Target, an SH3 domain-containing protein from Streblomastix strix (possibly a single domain of it): MQTLVELFEVISDYPGKIDDEQYIPVKQGDVDRLIKRDLVYYTVEKGGRKGKVPNGKLKKYEGNKSLSQSQTIS

Starting design, a 76-residue minibinder: SNELEEEIIKTAKQLGEEADFSPENLIETVAQTPAQEVEQLIQQLRQELADVNSPKVAQLITRFRNLVIKFKKLLS

The site centres on a target loop comprising Asp38, Leu39 and Val40. Binder Leu26 and Thr29 in helix 2 and Leu41, Gln44 and Leu45 in helix 3 surround target Leu39, while binder Phe21 and Leu49 lie against target Val40. Binder Glu48 hydrogen-bonds to the target backbone from Leu39 to Tyr41. Further out, binder Asp20 and Asp51 form salt bridges with target Lys57 and Lys17, respectively.

All structures and effects on binding are computed predictions, not measurements. Mutations are made in the binder, each time on the best sequence so far, called the working design.

## Design 1

Asp20→Met, Phe21→Leu, Leu26→Arg and Glu48→His together replace the salt-bridge partner of target Lys57, nonpolar contacts with target Val40 and Leu39, and the carboxylate that holds the target loop's backbone. Predicted binding is greatly reduced, and no reliable complex emerges. Lost hydrogen bonds and a charge beside Leu39 are plausible causes, but the mutations cannot be judged separately.

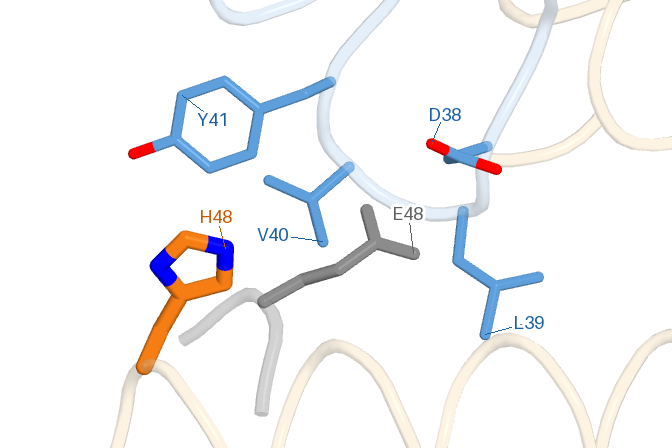
Glu48→His is overlaid on the earlier design's pose, with the old side chain gray, the new one orange and target Asp38, Leu39, Val40 and Tyr41 blue. Dashes in these pictures mark polar contacts in a single prediction; a bond that most other predictions lack is treated as absent in the text.

## Design 2

Phe21→Val shrinks a binder loop residue that rests against target Val40. Predicted binding is essentially unchanged, and the mutation is not retained. Valine still reaches Val40, and binder Asp20 gains a backbone hydrogen bond with target Gly56 as binder Gln44 loses its bond to target Asp38. An aromatic ring appears unnecessary here.

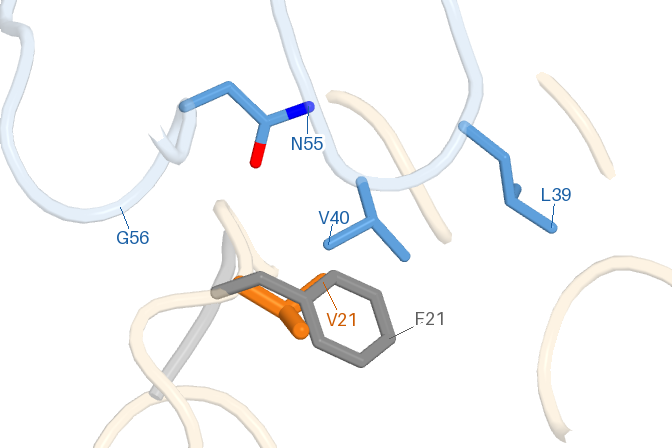
Phe21→Val is shown with target Leu39, Val40, Asn55 and Gly56.

## Design 3

Asn25→Ala removes a helix 2 amide that hydrogen-bonds to the backbone of target Asp38. The design comes out behind in the prediction. Alanine only grazes target Tyr42 and Asn55, while binder Leu26 loses contact with target Leu39 and binder Gln44 loses its bond to Asp38. The amide probably helps align the helix with the target loop.

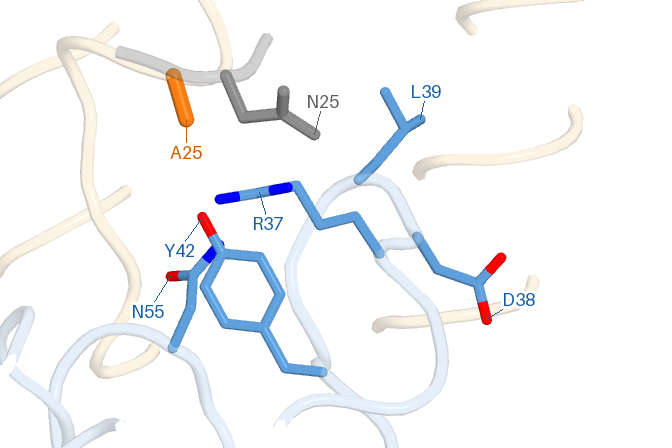
Asn25→Ala is shown with target Arg37, Asp38, Leu39, Tyr42 and Asn55.

## Design 4

Phe21→Pro places proline at the binder loop position that touches target Val40. This is predicted to diminish binding severely, leaving no well-defined binding mode. Since the similarly sized valine is tolerated, the likely cause is proline's restricted backbone or its lack of an amide hydrogen.

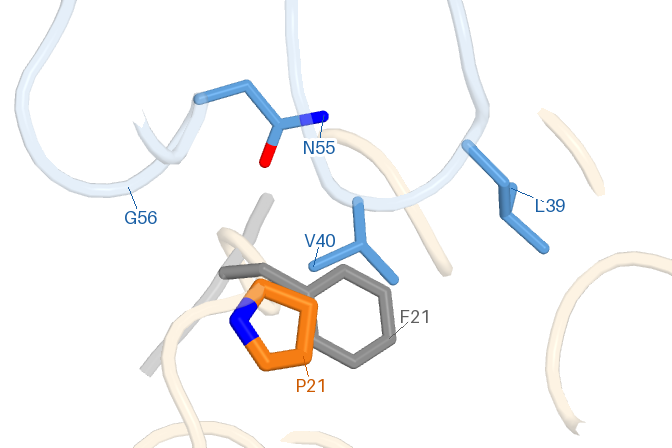
Phe21→Pro appears beside target Leu39, Val40, Asn55 and Gly56.

## Design 5

Asp20→Glu lengthens the partner of target Lys57, Leu26→Gln and Leu45→Arg replace contacts with target Leu39, and Leu49→Gln replaces one with target Val40. Predicted binding falls steeply, and the binder cannot be placed with confidence. Polar side chains probably cover these nonpolar residues poorly, although no single mutation is isolated.

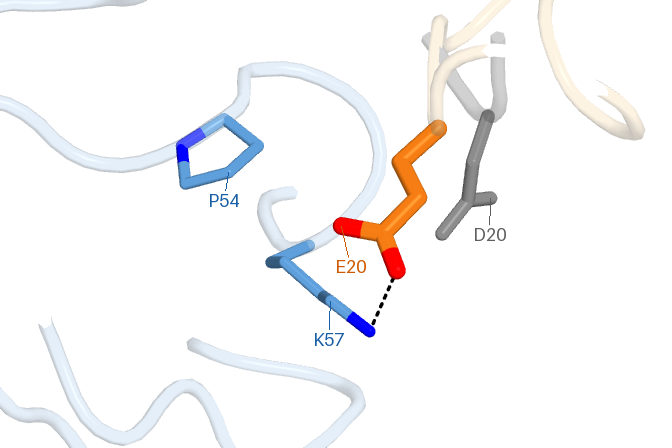
Asp20→Glu is shown with target Pro54 and Lys57.

## Design 6

Leu49→Trp enlarges a helix 3 side chain that meets target Val40. The design comes out far behind in the prediction, with no dependable bound structure. Both residues are hydrophobic, which suggests that the indole is too bulky or poorly shaped for this space.

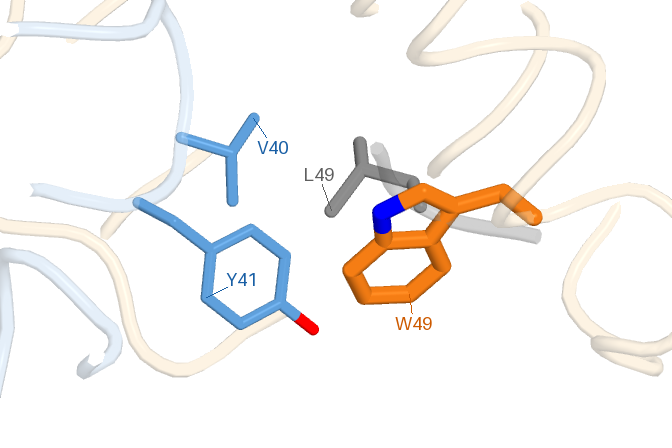
Leu49→Trp appears beside target Val40 and Tyr41.

## Design 7

Glu28→Lys reverses a charge in helix 2, at a residue with no persistent target contact. Predicted binding is improved, and this becomes the working design. Lysine makes no lasting contact either, and the salt bridge between binder Asp20 and target Lys57 disappears, so the contacts do not explain the gain. One possibility is that lysine steadies its own helix by pairing with binder Glu24, a turn away.

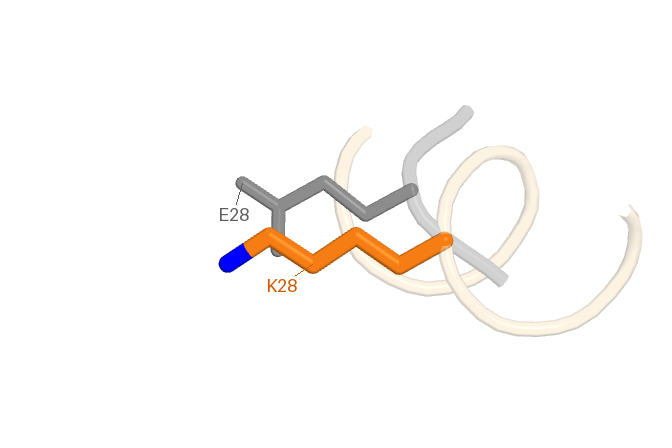
Glu28→Lys is shown with no target residue near enough to draw.

## Design 8

Leu4→Ile and Lys10→Glu alter helix 1 residues that do not engage the target, while Phe21→Pro and Thr29→Lys replace contacts with target Val40 and Leu39, respectively. The combination is predicted to diminish binding greatly and yields no reliable complex. Proline alone has this effect in design 4 and may suffice here, leaving the other contributions unknown.

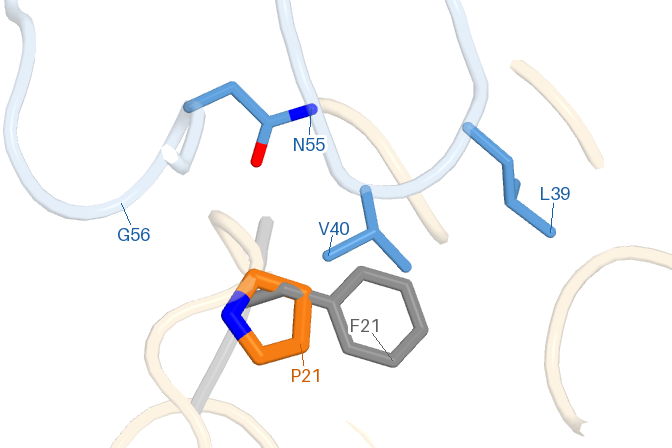
Phe21→Pro is drawn with target Leu39, Val40, Asn55 and Gly56.

## Design 9

Phe21→Ile, Asn25→Thr, Leu45→Tyr and Glu48→Val change side chains that together contact the target from Arg37 to Tyr41, with binder Asn25 and Glu48 bonding to its backbone. Predicted binding is sharply reduced, and the binder's placement becomes uncertain. Valine cannot reproduce the glutamate's hydrogen bonds and tyrosine may crowd target Leu39, but neither explanation is tested alone.

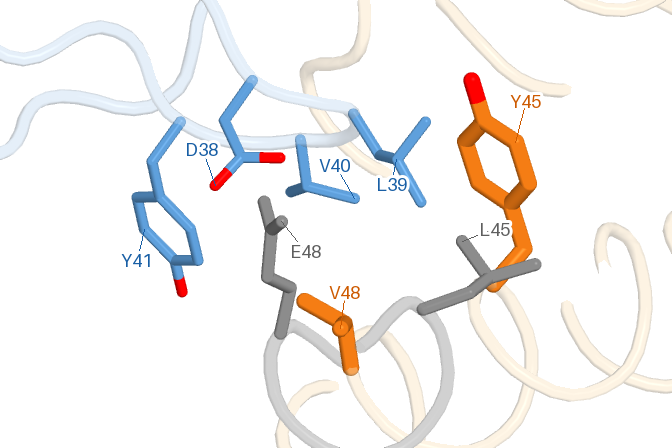
Glu48→Val and Leu45→Tyr are shown with target Asp38, Leu39, Val40 and Tyr41.

## Design 10

Thr29→Phe puts an aromatic ring where helix 2 touches target Leu39. The design falls far behind in the prediction. Phenylalanine keeps that contact without adding others, and binder Gln44 loses its hydrogen bond to target Asp38. In these surroundings the ring may be difficult to seat without disturbing its neighbours.

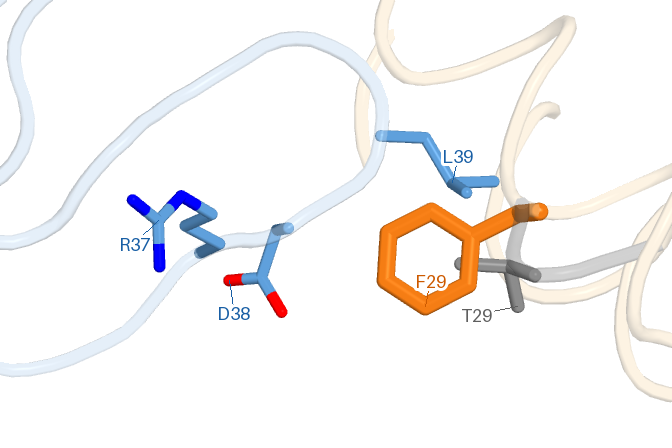
Thr29→Phe appears beside target Arg37, Asp38 and Leu39.

## Design 11

Phe21→Ala trims the side chain facing target Val40 to a methyl group. Predicted binding is reduced. Alanine still touches Val40, and binder Asp20 gains contacts with target Pro54, Gly56 and Lys57. However, binder Asn25 loses its hold on target Arg37 and Asp38, and binder Gln44 its bond to Asp38. Removing this much volume without compensation may shift the binder on the site.

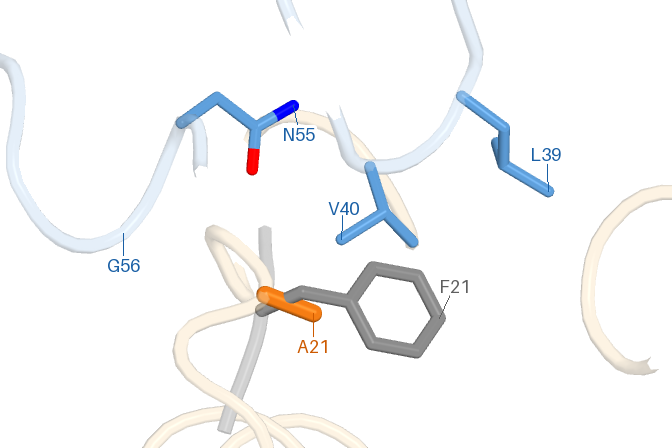
Phe21→Ala is shown with target Leu39, Val40, Asn55 and Gly56.

## Design 12

Asn25→Leu substitutes a nonpolar group of similar size for the amide that touches target Arg37 and bonds to the backbone of target Asp38. The mutation is predicted to diminish binding strongly. Leucine lies against target Arg37 and Tyr42, but its side chain cannot hydrogen-bond. Together with the alanine result, this suggests that the position needs its polar bond more than it needs bulk.

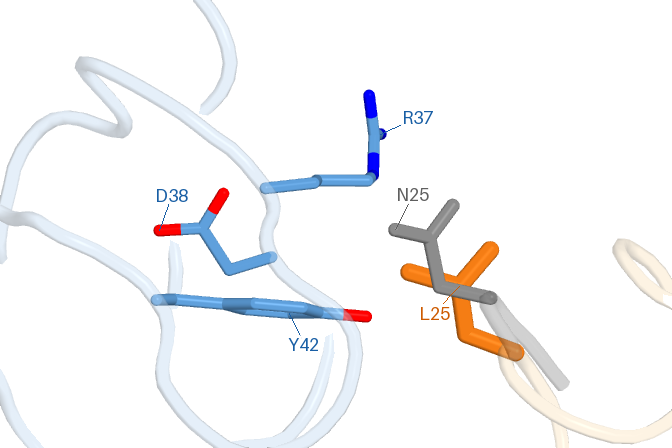
Asn25→Leu is drawn with target Arg37, Asp38 and Tyr42.

## Design 13

Gln44→Trp replaces a helix 3 residue that hydrogen-bonds to target Asp38 and leans on target Leu39. This design comes out behind in the prediction. Tryptophan touches both residues but does not form the bond, and its larger surface apparently fails to compensate.

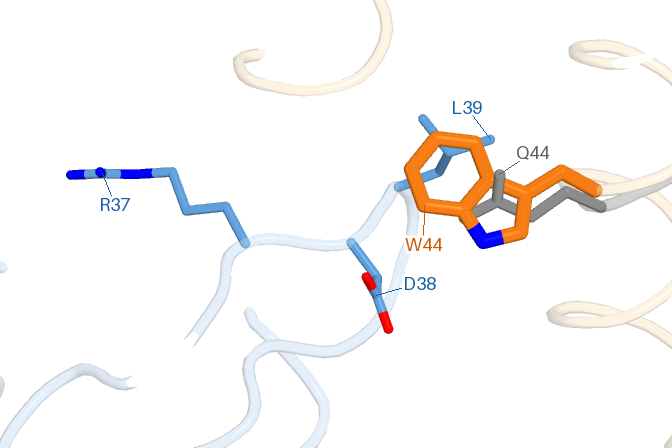
Gln44→Trp is shown with target Arg37, Asp38 and Leu39.

## Design 14

Leu4→Ile, away from the interface, accompanies the loop mutations Phe21→Ile, Ser22→Asp and Asp51→Glu. These loop residues previously engage target Val40, Asn55 and Lys17, respectively. Predicted binding is reduced. Those interactions persist, and binder Asp22 and Glu51 add hydrogen bonds to target Tyr42 and Tyr41, while binder Asp20 regains its salt bridge. Meanwhile, binder Asn25, Leu26 and Gln44 lose interactions with target Arg37, Leu39 and Asp38. Peripheral gains may not offset central losses, though no one mutation can be blamed.

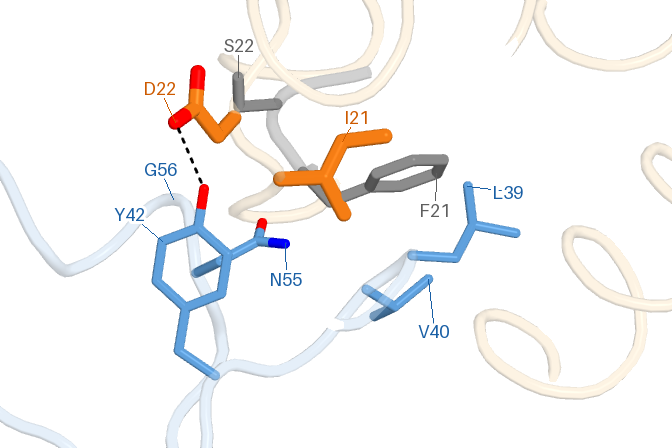
Ser22→Asp and Phe21→Ile appear with target Leu39, Val40, Tyr42, Asn55 and Gly56.

## Design 15

Ala19→Val enlarges a helix 1 residue that makes no consistent target contact. Predicted binding is greatly reduced. Valine does not engage the target either. Binder Asp20 gains interactions with target Gly56 and Lys57, and binder Asn25 loses contact with target Arg37. These shifts hardly explain so large a drop, which could instead reflect crowding within the binder.

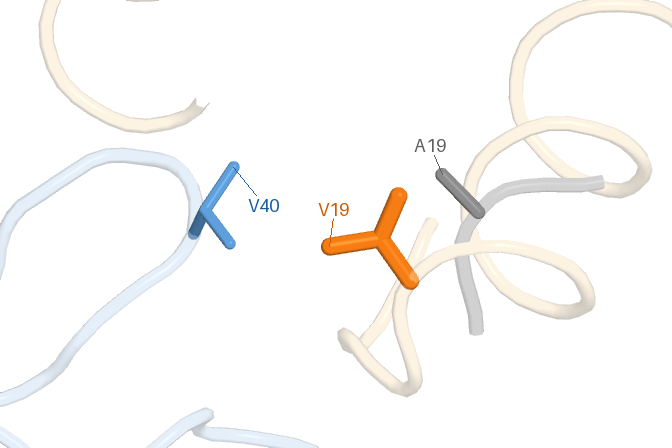
Ala19→Val is shown with target Val40.

## Design 16

Gln44→Leu exchanges the amide that bonds to target Asp38 and contacts target Leu39 for a branched hydrocarbon. The prediction puts this far behind the working design. Leucine loses the bond and only brushes Leu39. Tryptophan at least preserves the packing, which may explain its smaller penalty.

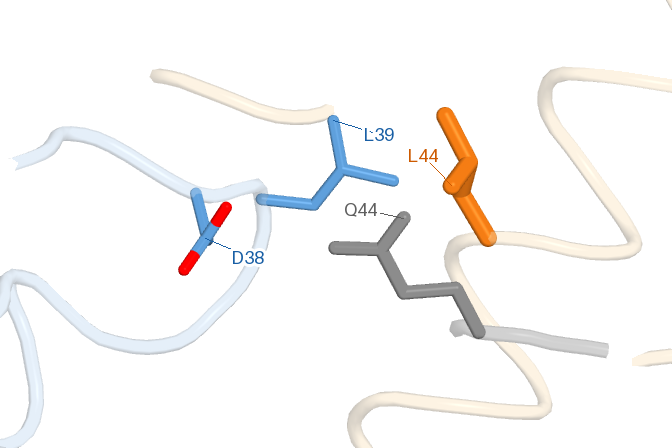
Gln44→Leu appears beside target Asp38 and Leu39.

## Design 17

Ala19→Val, Phe21→Ala and Thr29→Phe are combined with Val38→Ala in binder helix 3. Beforehand, binder Phe21 touches target Val40 and binder Thr29 touches target Leu39, whereas the other two residues have no stable target contact. The set is predicted to boost binding and becomes the working design.

Binder Val19 and Ala21 now both meet target Val40, and binder Phe29 extends across target Arg37, Asp38 and Leu39. Binder Asp20 gains a backbone hydrogen bond with target Gly56 and recovers its salt bridge with target Lys57. Each of the first three mutations is unfavorable alone, so their effects appear to depend on context. The smaller Ala21 may make room for Val19, and binder Ala38 may help accommodate Phe29, but no variant isolates either pairing or Val38→Ala.

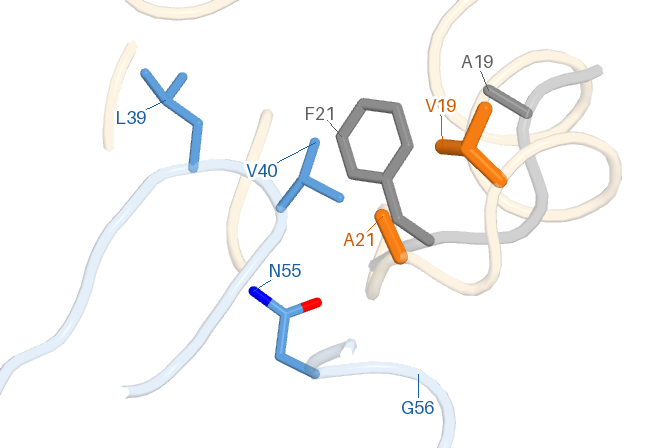
Phe21→Ala and Ala19→Val are shown with target Leu39, Val40, Asn55 and Gly56.

## Design 18

Lys28→Glu restores the original residue where the lysine now lies near the similarly charged target Arg37. Predicted binding is greatly reduced, and lysine is retained. Glutamate forms no lasting target contact, while binder Glu48 loses its packing against target Asp38 and its bond to the backbone of target Tyr41. Simple charge pairing would favor glutamate, so the lysine probably acts indirectly, consistent with design 7.

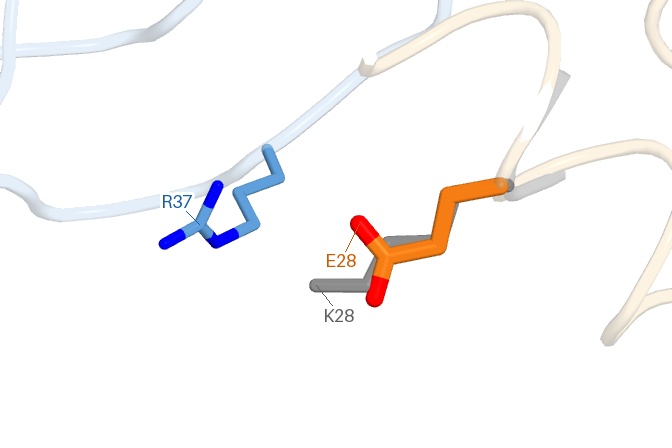
Lys28→Glu is drawn with target Arg37.

## The final design and the target's preferences

Design 17 is the best overall. It carries Ala19→Val, Phe21→Ala, Glu28→Lys, Thr29→Phe and Val38→Ala, has a confidently modelled interface, and comes out far ahead of the starting design in the prediction.

Final sequence: SNELEEEIIKTAKQLGEEVDASPENLIKFVAQTPAQEAEQLIQQLRQELADVNSPKVAQLITRFRNLVIKFKKLLS

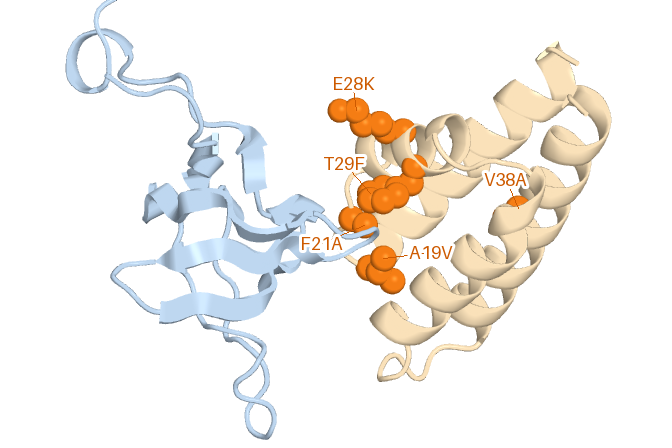
The final complex is shown with the target pale blue, the binder pale orange and side chains that differ from the start as orange spheres.

The predictions favor a closely fitted, largely nonpolar surface around target Leu39 and Val40. Binder Leu26, Phe29, Leu41, Gln44 and Leu45 enclose the former, and binder Val19, Ala21 and Leu49 cover the latter. Side-chain sizes are best chosen together, since binder Val19, Ala21 and Phe29 are favored only in the combination that also includes Ala38.

Around this core, the predictions favor polar groups that bond to the target backbone. The amide of binder Asn25 has the most direct support, and in the final model it also bonds to target Tyr42. The carboxylate of binder Glu48 appears important from its contacts, though it is never mutated alone. At the edges, binder Asp20 and Asp51 pair with target lysines, and binder Ser22 makes a backbone hydrogen bond with target Asn55. Glutamine is preferred to either hydrophobic replacement at binder position 44, and lysine to glutamate at position 28.

The predictions disfavor proline at binder position 21, tryptophan at 49 and nonpolar residues at 25. On the weaker evidence of combined mutations, they also disfavor charged or polar replacements for the binder leucines that cover target Leu39 and Val40.